Antibody changes against the acyl-carrier protein AcpK

The target is AcpK, a bacterial acyl-carrier protein of polyketide biosynthesis.

Target sequence: MTVDDIRSLIEQAVRQVVPGIGERRIDASDSLEALGADSMDRADIVMDVLAGMQLRVPLVETFGPRDIGELATRLHALSGQSAQRRG

Starting antibody, heavy chain (H:) and light chain (L:), each numbered straight along from its first residue: VH: QVQLQQSGAEVKKPGESLKISCEASGYDIWSLRIGWVRQMPGKGLEWMGIIYFEYLFTRYSPPFQGQVTITADRSITTAYLEWSSLKASDTAMYYCARAIRSFFGHVLGPWGQGTLVTVSS VL: DIQMTQSPDSLAVSLGERATINCESSQTLLYSYNNKDALAWYQQKPGQPPKLLISWASTRESGVPDRFSGSGSGTSFTLTISSLQAEDVAVYYCQQSKYRTITFGQGTRLEIK

In silico complex, binder last:
Amino acid sequence: MTVDDIRSLIEQAVRQVVPGIGERRIDASDSLEALGADSMDRADIVMDVLAGMQLRVPLVETFGPRDIGELATRLHALSGQSAQRRG
Amino acid sequence: QVQLQQSGAEVKKPGESLKISCEASGYDIWSLRIGWVRQMPGKGLEWMGIIYFEYLFTRYSPPFQGQVTITADRSITTAYLEWSSLKASDTAMYYCARAIRSFFGHVLGPWGQGTLVTVSS
Amino acid sequence: DIQMTQSPDSLAVSLGERATINCESSQTLLYSYNNKDALAWYQQKPGQPPKLLISWASTRESGVPDRFSGSGSGTSFTLTISSLQAEDVAVYYCQQSKYRTITFGQGTRLEIK
Repeated sequence: MTVDDIRSLIEQAVRQVVPGIGERRIDASDSLEALGADSMDRADIVMDVLAGMQLRVPLVETFGPRDIGELATRLHALSGQSAQRRG
Repeated sequence: QVQLQQSGAEVKKPGESLKISCEASGYDIWSLRIGWVRQMPGKGLEWMGIIYFEYLFTRYSPPFQGQVTITADRSITTAYLEWSSLKASDTAMYYCARAIRSFFGHVLGPWGQGTLVTVSS
Repeated sequence: DIQMTQSPDSLAVSLGERATINCESSQTLLYSYNNKDALAWYQQKPGQPPKLLISWASTRESGVPDRFSGSGSGTSFTLTISSLQAEDVAVYYCQQSKYRTITFGQGTRLEIK
């Protein structure tokens, strides 16, 4: 799963969770907060993306990214670490 | 095969506490989400809230926020619905259901068999 | 909150005839990015828990007879039973799940005429 695949999952989760997005373009430089997600919405979005990636990491390891592009890159890096263990 | 088994019917008095359970079998805990639905006698279905077992994350429907507590024990894949002080208006059938097809939205199934809670003086 | 209103509240239909149940939402349930409506239909037979029949407005669940079909989009949806059978006596509920909120319609009681 590429960084672009993960970004697509994030965009789909945002459209499902956050009212008012509609068909508006979501850019990699957008933050979840600027798109209208509160902290509970962020948790829902990230948990859904992790589920779509079949990635099992502590939620706190997903903190830090300031925008969707950084979040996708962070999750991709976490998936690389997890891929060492097949299980 | 996936199944939800609920605890048995309860007869209680106003002011008493109660904790009912919903045990899930045949699930991967990292995909298990359990919701609770109330059905008052002769009435329709009311969404109460959901717990995500993967992180013990809980969301409540606004009318039920602060009125009940949803918890879970991951080690036995069991969700709970709890009242600290029952009221007569809590008399209802309570269902648990797995939230499925829910990457972004929830449909509910399978459902537990229901737990009838009767609260009367 | 998205409000869901079913009509009629009850209906009686002869065996083998068509039954039609309508559901209206106060806001569109359509997700334009995938062209899917966040609308489901449930059947609750007397003394039983609800059972999922239709998801995404028109997708029949595995094991649900072909006589059940869902249609509609946006704010107006229909459940149709093309040839009513005795075992179809139940209360039917529509349910929305847009934006992770969940609301049920008030239910429609279906009986044999």

The structures here are computed, and so are the shifts in binding: they are predictions, not measurements.

1. Q: L:N34 sits in CDR-L1 and makes no lasting contact with the target. Does L:N34->H render the binder less effective at binding the target?
A: No; it is predicted to be equally effective, so the starting antibody stays the current lead. H34 does make a hydrogen bond to the target's Q16, but the modelled pose shifts around it. H:R33 moves its salt bridge from the target's D48 to D44, H:W30 leaves the target's R56, and H:Y52 trades the target's M47 for M40 and A43. The new bond is probably offset by this reshuffling.

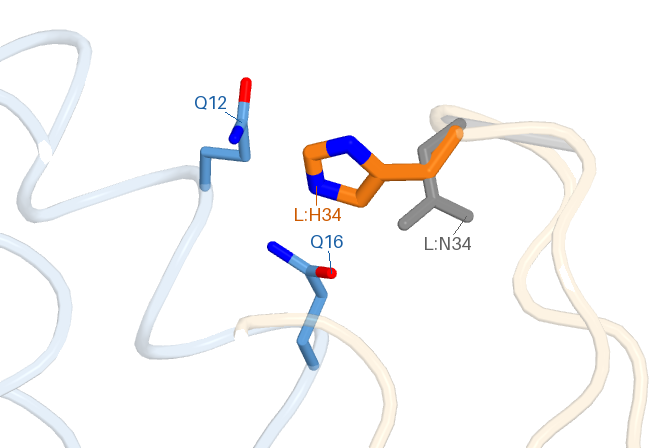
Close-up of L:N34->H near the target's Q12 and Q16, with the old side chain in gray, the new one in orange and the target's residues in blue. These views use one predicted model apiece and draw its polar contacts as dashes; only those that persist from model to model count as bonds in the text.

2. Q: H:Y55, in CDR-H2, packs against the target's M47 and L59 and hydrogen-bonds to the backbone of V57. Sorry for my English, but I want to ask: after the H:Y55->L change, is the binding to the target going down?
A: No, it goes up instead, and by a large predicted margin. This mutant becomes the current lead. L55 rests on the target's L59 and F63 and gives up the bond to V57. The pose shifts too: H:W30 gains the target's P58, H:R33 now pairs with D44 rather than D48, H:Y52 swaps M47 for M40, and H:F57 lets go of M47. A likely reason is that a purely greasy side chain suits the greasy L59 and F63, though the shift in pose may share the credit.

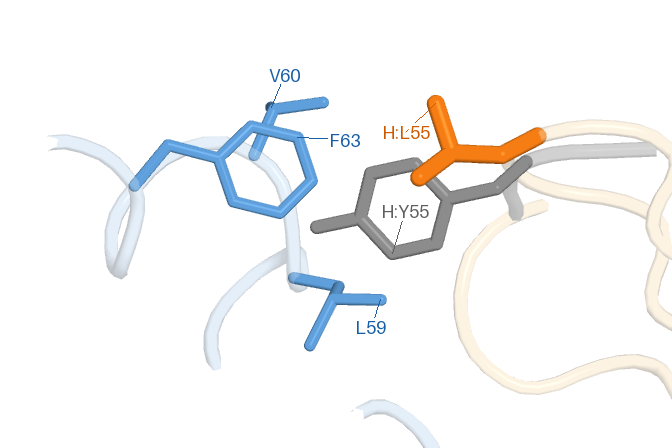
Close-up of H:Y55->L, with the old antibody laid onto the new pose, beside the target's L59, V60 and F63.

3. Q: H:S31, in CDR-H1, only grazes the target's R56. Would you expect H:S31->Q to loosen this binder's hold on the target?
A: No, the predicted hold is unchanged, and the current lead stays as it was. Q31 is longer and forms a hydrogen bond with the target's R56. That bond seems to bring no net gain, perhaps because both polar groups must give up water to make it.

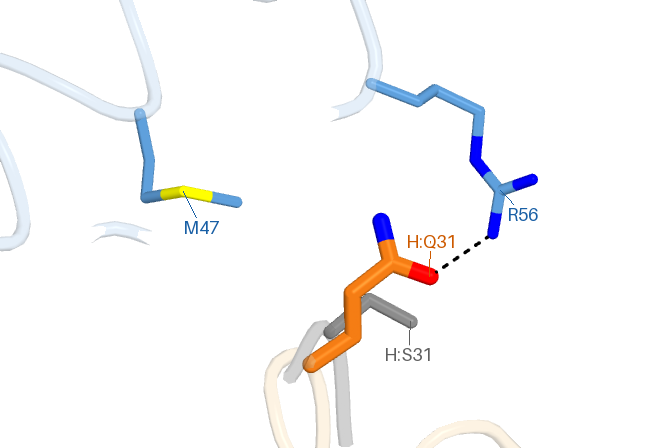
Close-up of H:S31->Q near the target's M47 and R56.

4. Q: L:Y31, in CDR-L1, lies against the target's Q16. True or false: L:Y31->F strengthens binding to the target.
A: False; predicted binding is essentially unchanged, and the current lead is kept. F31 lies against Q16 just as the tyrosine does. The two side chains differ only by a hydroxyl, which has no modelled bond to the target in the current lead, so losing it probably costs little.

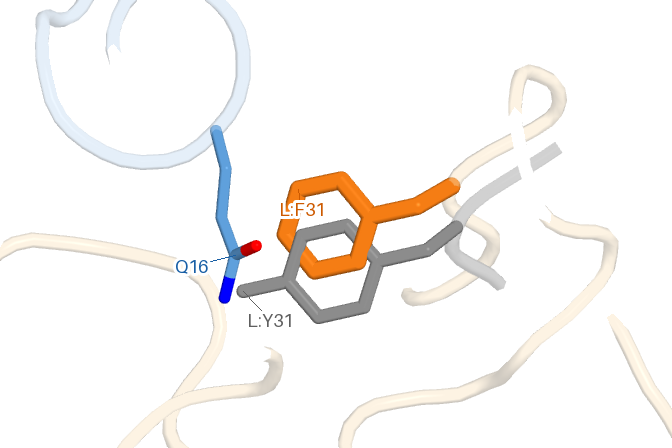
Close-up of L:Y31->F beside the target's Q16.

5. Q: Back to H:S31 in CDR-H1, still the small serine that just brushes the target's R56. Tell me whether H:S31->F affects how the binder binds the target.
A: It seems to: predicted binding improves, plainly though not hugely, and this mutant becomes the current lead. F31 covers the target's M47, R56, V57 and P58. The likely reason is size and greasiness: a large aromatic ring can bury surface here that serine cannot reach, whereas the polar glutamine of mutant 3 adds only a hydrogen bond.

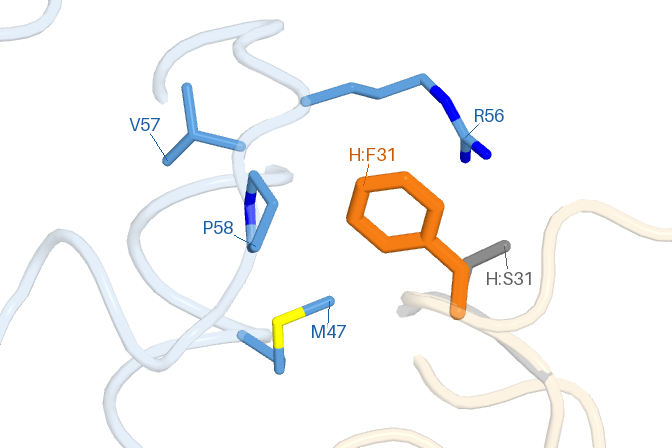
Close-up of H:S31->F among the target's M47, R56, V57 and P58.

6. Q: Three changes come together. H:T58 (CDR-H2) lightly touches the target's M40, H:F103 (CDR-H3) lightly touches D48, and L:R100 (CDR-L3) lies on P19 and forms salt bridges with D38 and D41. In which direction does H:T58->K/H:F103->P/L:R100->Y push binding?
A: Downward, and far, by prediction; the current lead stays. The model cannot place this mutant on the target with any confidence, so no new contacts can be read. Tyrosine lacks the positive charge that arginine offers the target's D38 and D41, which probably hurts. Still, the three changes are not separated, so none can take the blame alone.

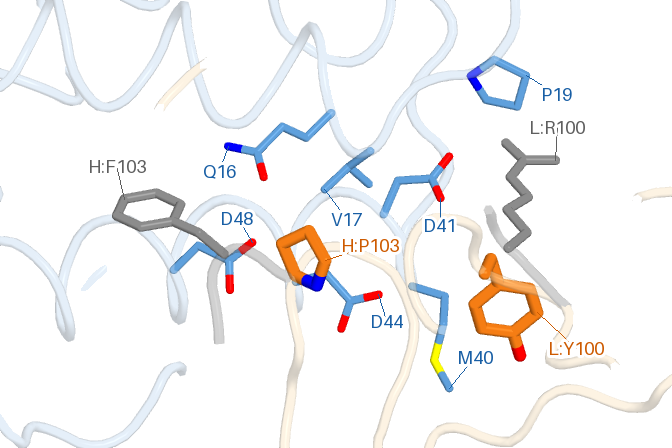
Close-up of L:R100->Y and H:F103->P, laid onto the earlier design's pose, near the target's P19, D41, D44 and D48.

7. Q: Three changes again. In the current lead, H:S102 (CDR-H3) and L:Y99 (CDR-L3) have no steady contact with the target, and H:F104 (CDR-H3) just meets Q16. Does H:S102->K/H:F104->I/L:Y99->R render the binder less effective at binding the target?
A: No, it is predicted to be more effective, by a plain margin, and it becomes the current lead. Of the new residues only L:R99 meets the target, lying on P19; K102 and I104 touch nothing steadily. Elsewhere H:R101 gains the target's M47 and H:F103 gains A51, while H:F31 leaves M47 and L:R100 loses its salt bridge with D38. The added packing may explain the gain, but the contacts do not show which change matters.

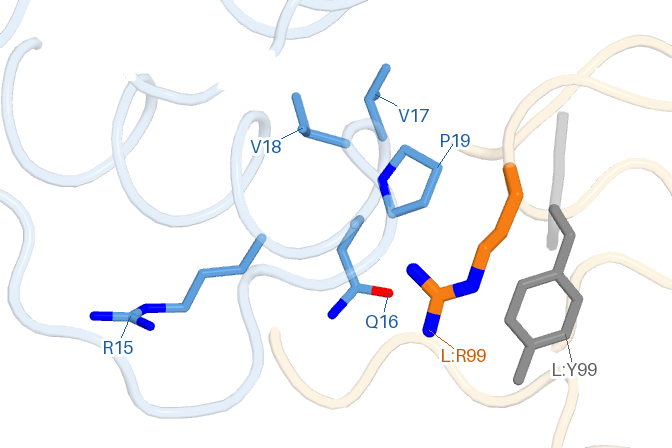
Close-up of L:Y99->R around the target's R15, Q16, V17, V18 and P19.

8. Q: H:F31 (CDR-H1) packs on the target's R56 and V57. H:R101 (CDR-H3) packs on D44 and M47 and forms salt bridges with D44 and D48. L:Y31 (CDR-L1) lies on Q16. Sorry for my English, but I want to ask: after H:F31->N/H:R101->G/L:Y31->A, is the binding to the target going down?
A: Yes, it goes down, with a large predicted loss, and the current lead stays. The antibody settles into a different modelled pose, and none of the three new residues keeps a steady contact with the target. All three replacements are smaller, and glycine cannot answer the target's acids, so lost packing and lost charge probably both count. This mutant alone cannot divide the loss between them.

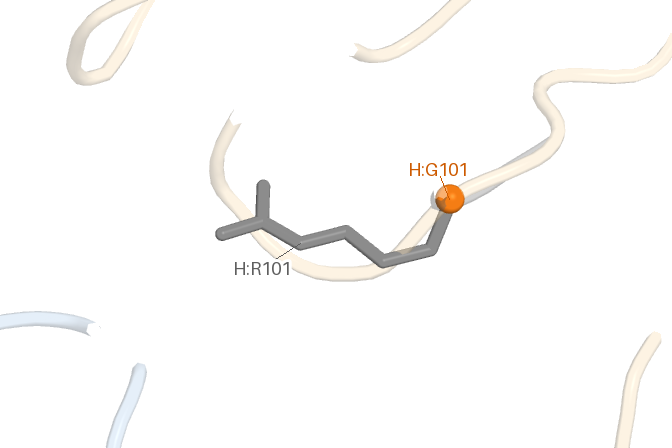
Close-up of H:R101->G, with the old antibody laid onto the new pose and no target residue close enough to be drawn.

9. Q: H:L55, in CDR-H2, now packs on the target's F63. Would you expect H:L55->Y, which restores the starting residue, to loosen this binder's hold on the target?
A: Yes, it loosens, and the predicted drop is large; the current lead stays. Y55 itself looks busy: it packs on the target's M47, L50, P58 and L59 and bonds to the backbone of V57. But the pose shifts. H:R33 loses its salt bridge with the target's D44, H:Y52 leaves M40, and H:F31 trades V57 for A51 and Q54, while H:W30 picks up R56. The lost salt bridge is a likely part of the cost, and the result agrees with mutant 2 run backwards.

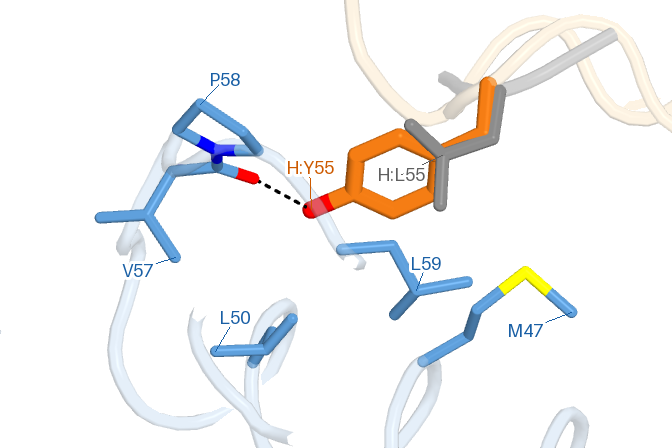
Close-up of H:L55->Y, with the old antibody laid onto the new pose, near the target's M47, L50, V57, P58 and L59.

10. Q: L:A38 is in CDR-L1 and has no steady contact with the target. True or false: L:A38->Y strengthens binding to the target.
A: False; predicted binding gets much weaker, and the current lead is kept. Y38 does not touch the target either, and the one listed loss is H:R101's packing on M47. The contacts explain little here. Perhaps the bulky ring, in place of a very small side chain, disturbs the antibody's own packing.

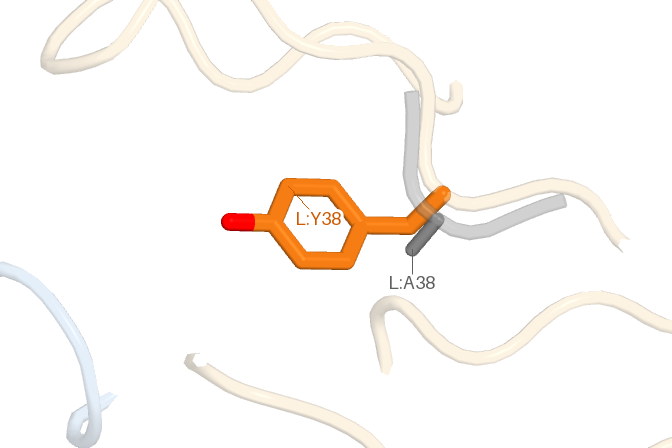
Close-up of L:A38->Y, with the old antibody laid onto the new pose and no target residue close enough to be drawn.

11. Q: H:R101, in CDR-H3, packs on the target's D44 and M47 and forms salt bridges with D44 and D48. Tell me whether H:R101->G, this time alone, affects how the binder binds the target.
A: It seems to: predicted binding weakens greatly, and the current lead stays. The model finds no placement it can trust, so G101 has no contacts to report. Glycine has neither the charge to pair with the target's two acids nor a side chain to cover M47, which is the likely reason. This single change is enough for a large loss, so it could account for much of mutant 8.

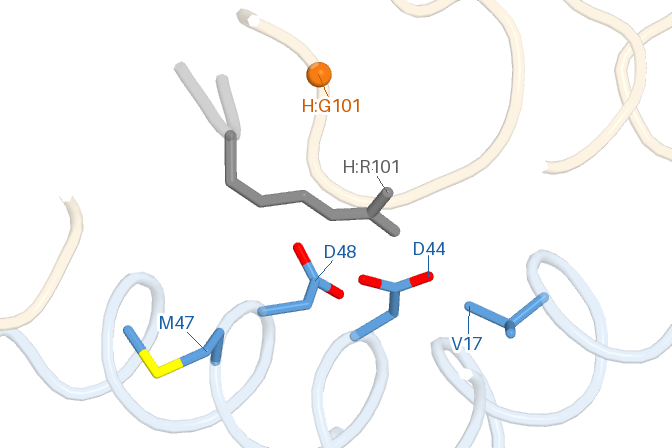
Close-up of H:R101->G near the target's V17, D44, M47 and D48.

12. Q: H:I100, also in CDR-H3, has no steady contact with the target. In which direction does H:I100->R push binding?
A: Nowhere; by prediction it stays put, and so does the current lead. R100 finds no steady partner on the target, and H:F103 loses its packing on A51. A positive charge probably helps little when it does not reach the target's acids.

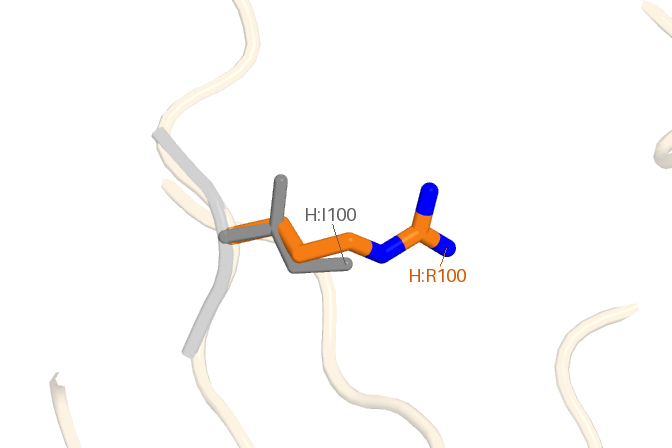
Close-up of H:I100->R, with no target residue close enough to be drawn.

13. Q: L:E61 sits in CDR-L2, away from the target. Does L:E61->A render the binder less effective at binding the target?
A: No; it is predicted to be equally effective, and the current lead is kept. A61 makes no steady contact either. The position is probably too remote for its charge to matter much.

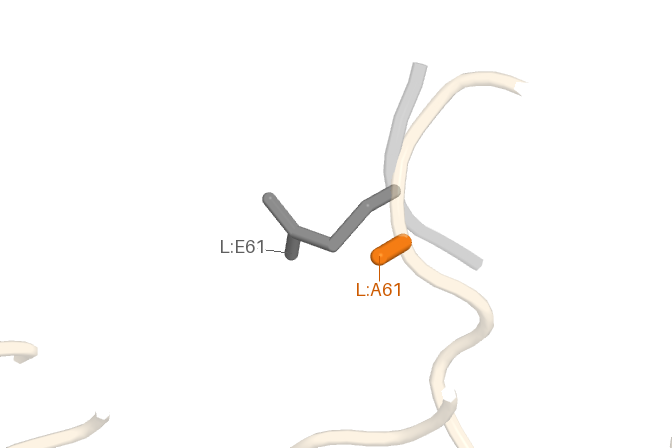
Close-up of L:E61->A, with no target residue close enough to be drawn.

14. Q: L:S32, in CDR-L1, bonds to the target's E23 in the starting antibody but has no steady contact in the current lead. Sorry for my English, but I want to ask: after the L:S32->V change, is the binding to the target going down?
A: No, it stays level by prediction, and the current lead remains. V32 finds no steady contact, so swapping a polar side chain for a greasy one likely changes little at this spot.

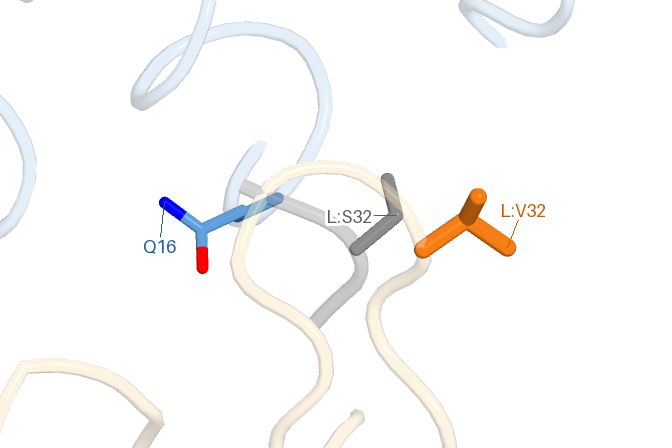
Close-up of L:S32->V near the target's Q16.

15. Q: Three changes together. H:E54 (CDR-H2) packs on the target's P58 and L59 and bonds to the backbone of L59 and V60, H:L55 (CDR-H2) packs on F63, and H:G105 (CDR-H3) touches nothing steadily. Would you expect H:E54->D/H:L55->Y/H:G105->L to loosen this binder's hold on the target?
A: Yes, it loosens, with a large predicted loss, and the current lead stays. D54 merely grazes the target's L59, Y55 packs on L59, V60 and F63, and L105 meets nothing. H:F57 gains A43, and H:I104 gains packing on Q16 and a backbone bond to D48, while H:F103 loses A51. Aspartate is shorter than glutamate and probably cannot reach as well. But L55->Y alone already costs a great deal in mutant 9, so the share of the other two changes stays unknown.

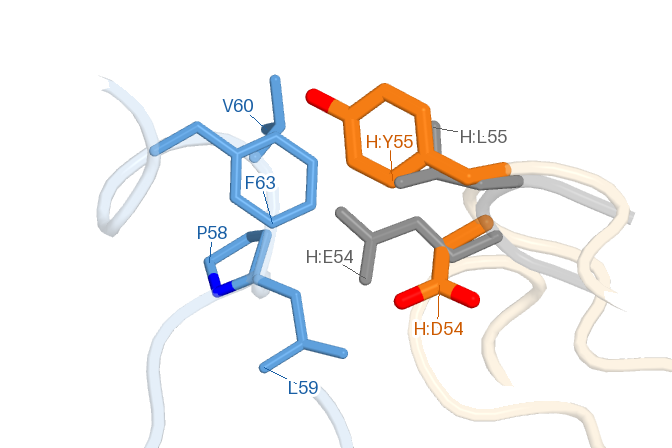
Close-up of H:L55->Y and H:E54->D near the target's P58, L59, V60 and F63.

Q: Which antibody ends as the overall best?
A: Mutant 7, which carries H:S31->F, H:Y55->L, H:S102->K, H:F104->I and L:Y99->R. It is predicted to bind far better than the starting antibody.

Final sequence: VH: QVQLQQSGAEVKKPGESLKISCEASGYDIWFLRIGWVRQMPGKGLEWMGIIYFELLFTRYSPPFQGQVTITADRSITTAYLEWSSLKASDTAMYYCARAIRKFIGHVLGPWGQGTLVTVSS VL: DIQMTQSPDSLAVSLGERATINCESSQTLLYSYNNKDALAWYQQKPGQPPKLLISWASTRESGVPDRFSGSGSGTSFTLTISSLQAEDVAVYYCQQSKRRTITFGQGTRLEIK

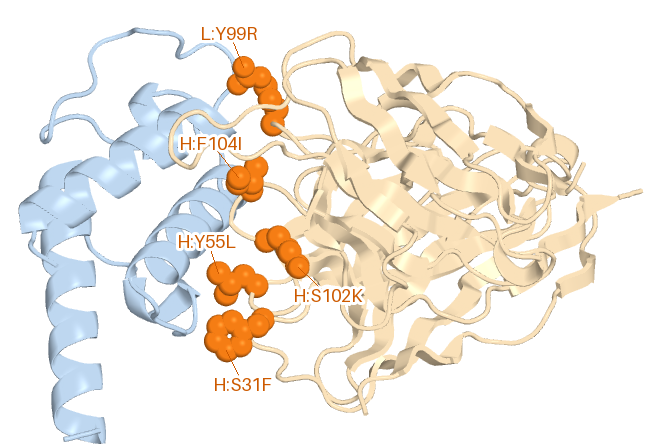
The whole final complex, with the target in pale blue, the antibody in pale orange and the side chains that differ from the start as orange spheres.

Q: So what does this target want from a binder?
A: The predictions favor positive charge facing its acids, D38, D41, D44 and D48. H:R33, H:R59, H:R101 and L:R100 supply it in the final model. Keep H:R101 above all, since losing it alone is predicted to be very costly; the case for L:R100 rests on a combined mutant and its contacts.

The predictions also favor greasy side chains around the target's V57, P58, L59 and F63. At H:55 leucine does better than tyrosine in both directions. At H:31 phenylalanine beats serine, while glutamine adds nothing. H:E54 is worth keeping for its contacts with P58, L59 and V60, though its change is never tested alone. On the light chain, tyrosine and phenylalanine serve equally at L:31, and arginine at L:99 may help by covering P19.

Avoid a bulky ring at L:38, even though that position does not touch the target. The single changes tried at L:32, L:34, L:61 and H:100 make little predicted difference. And do not judge a change by its own new contacts only: H:Y55 makes plenty, yet the antibody is predicted to bind better without it.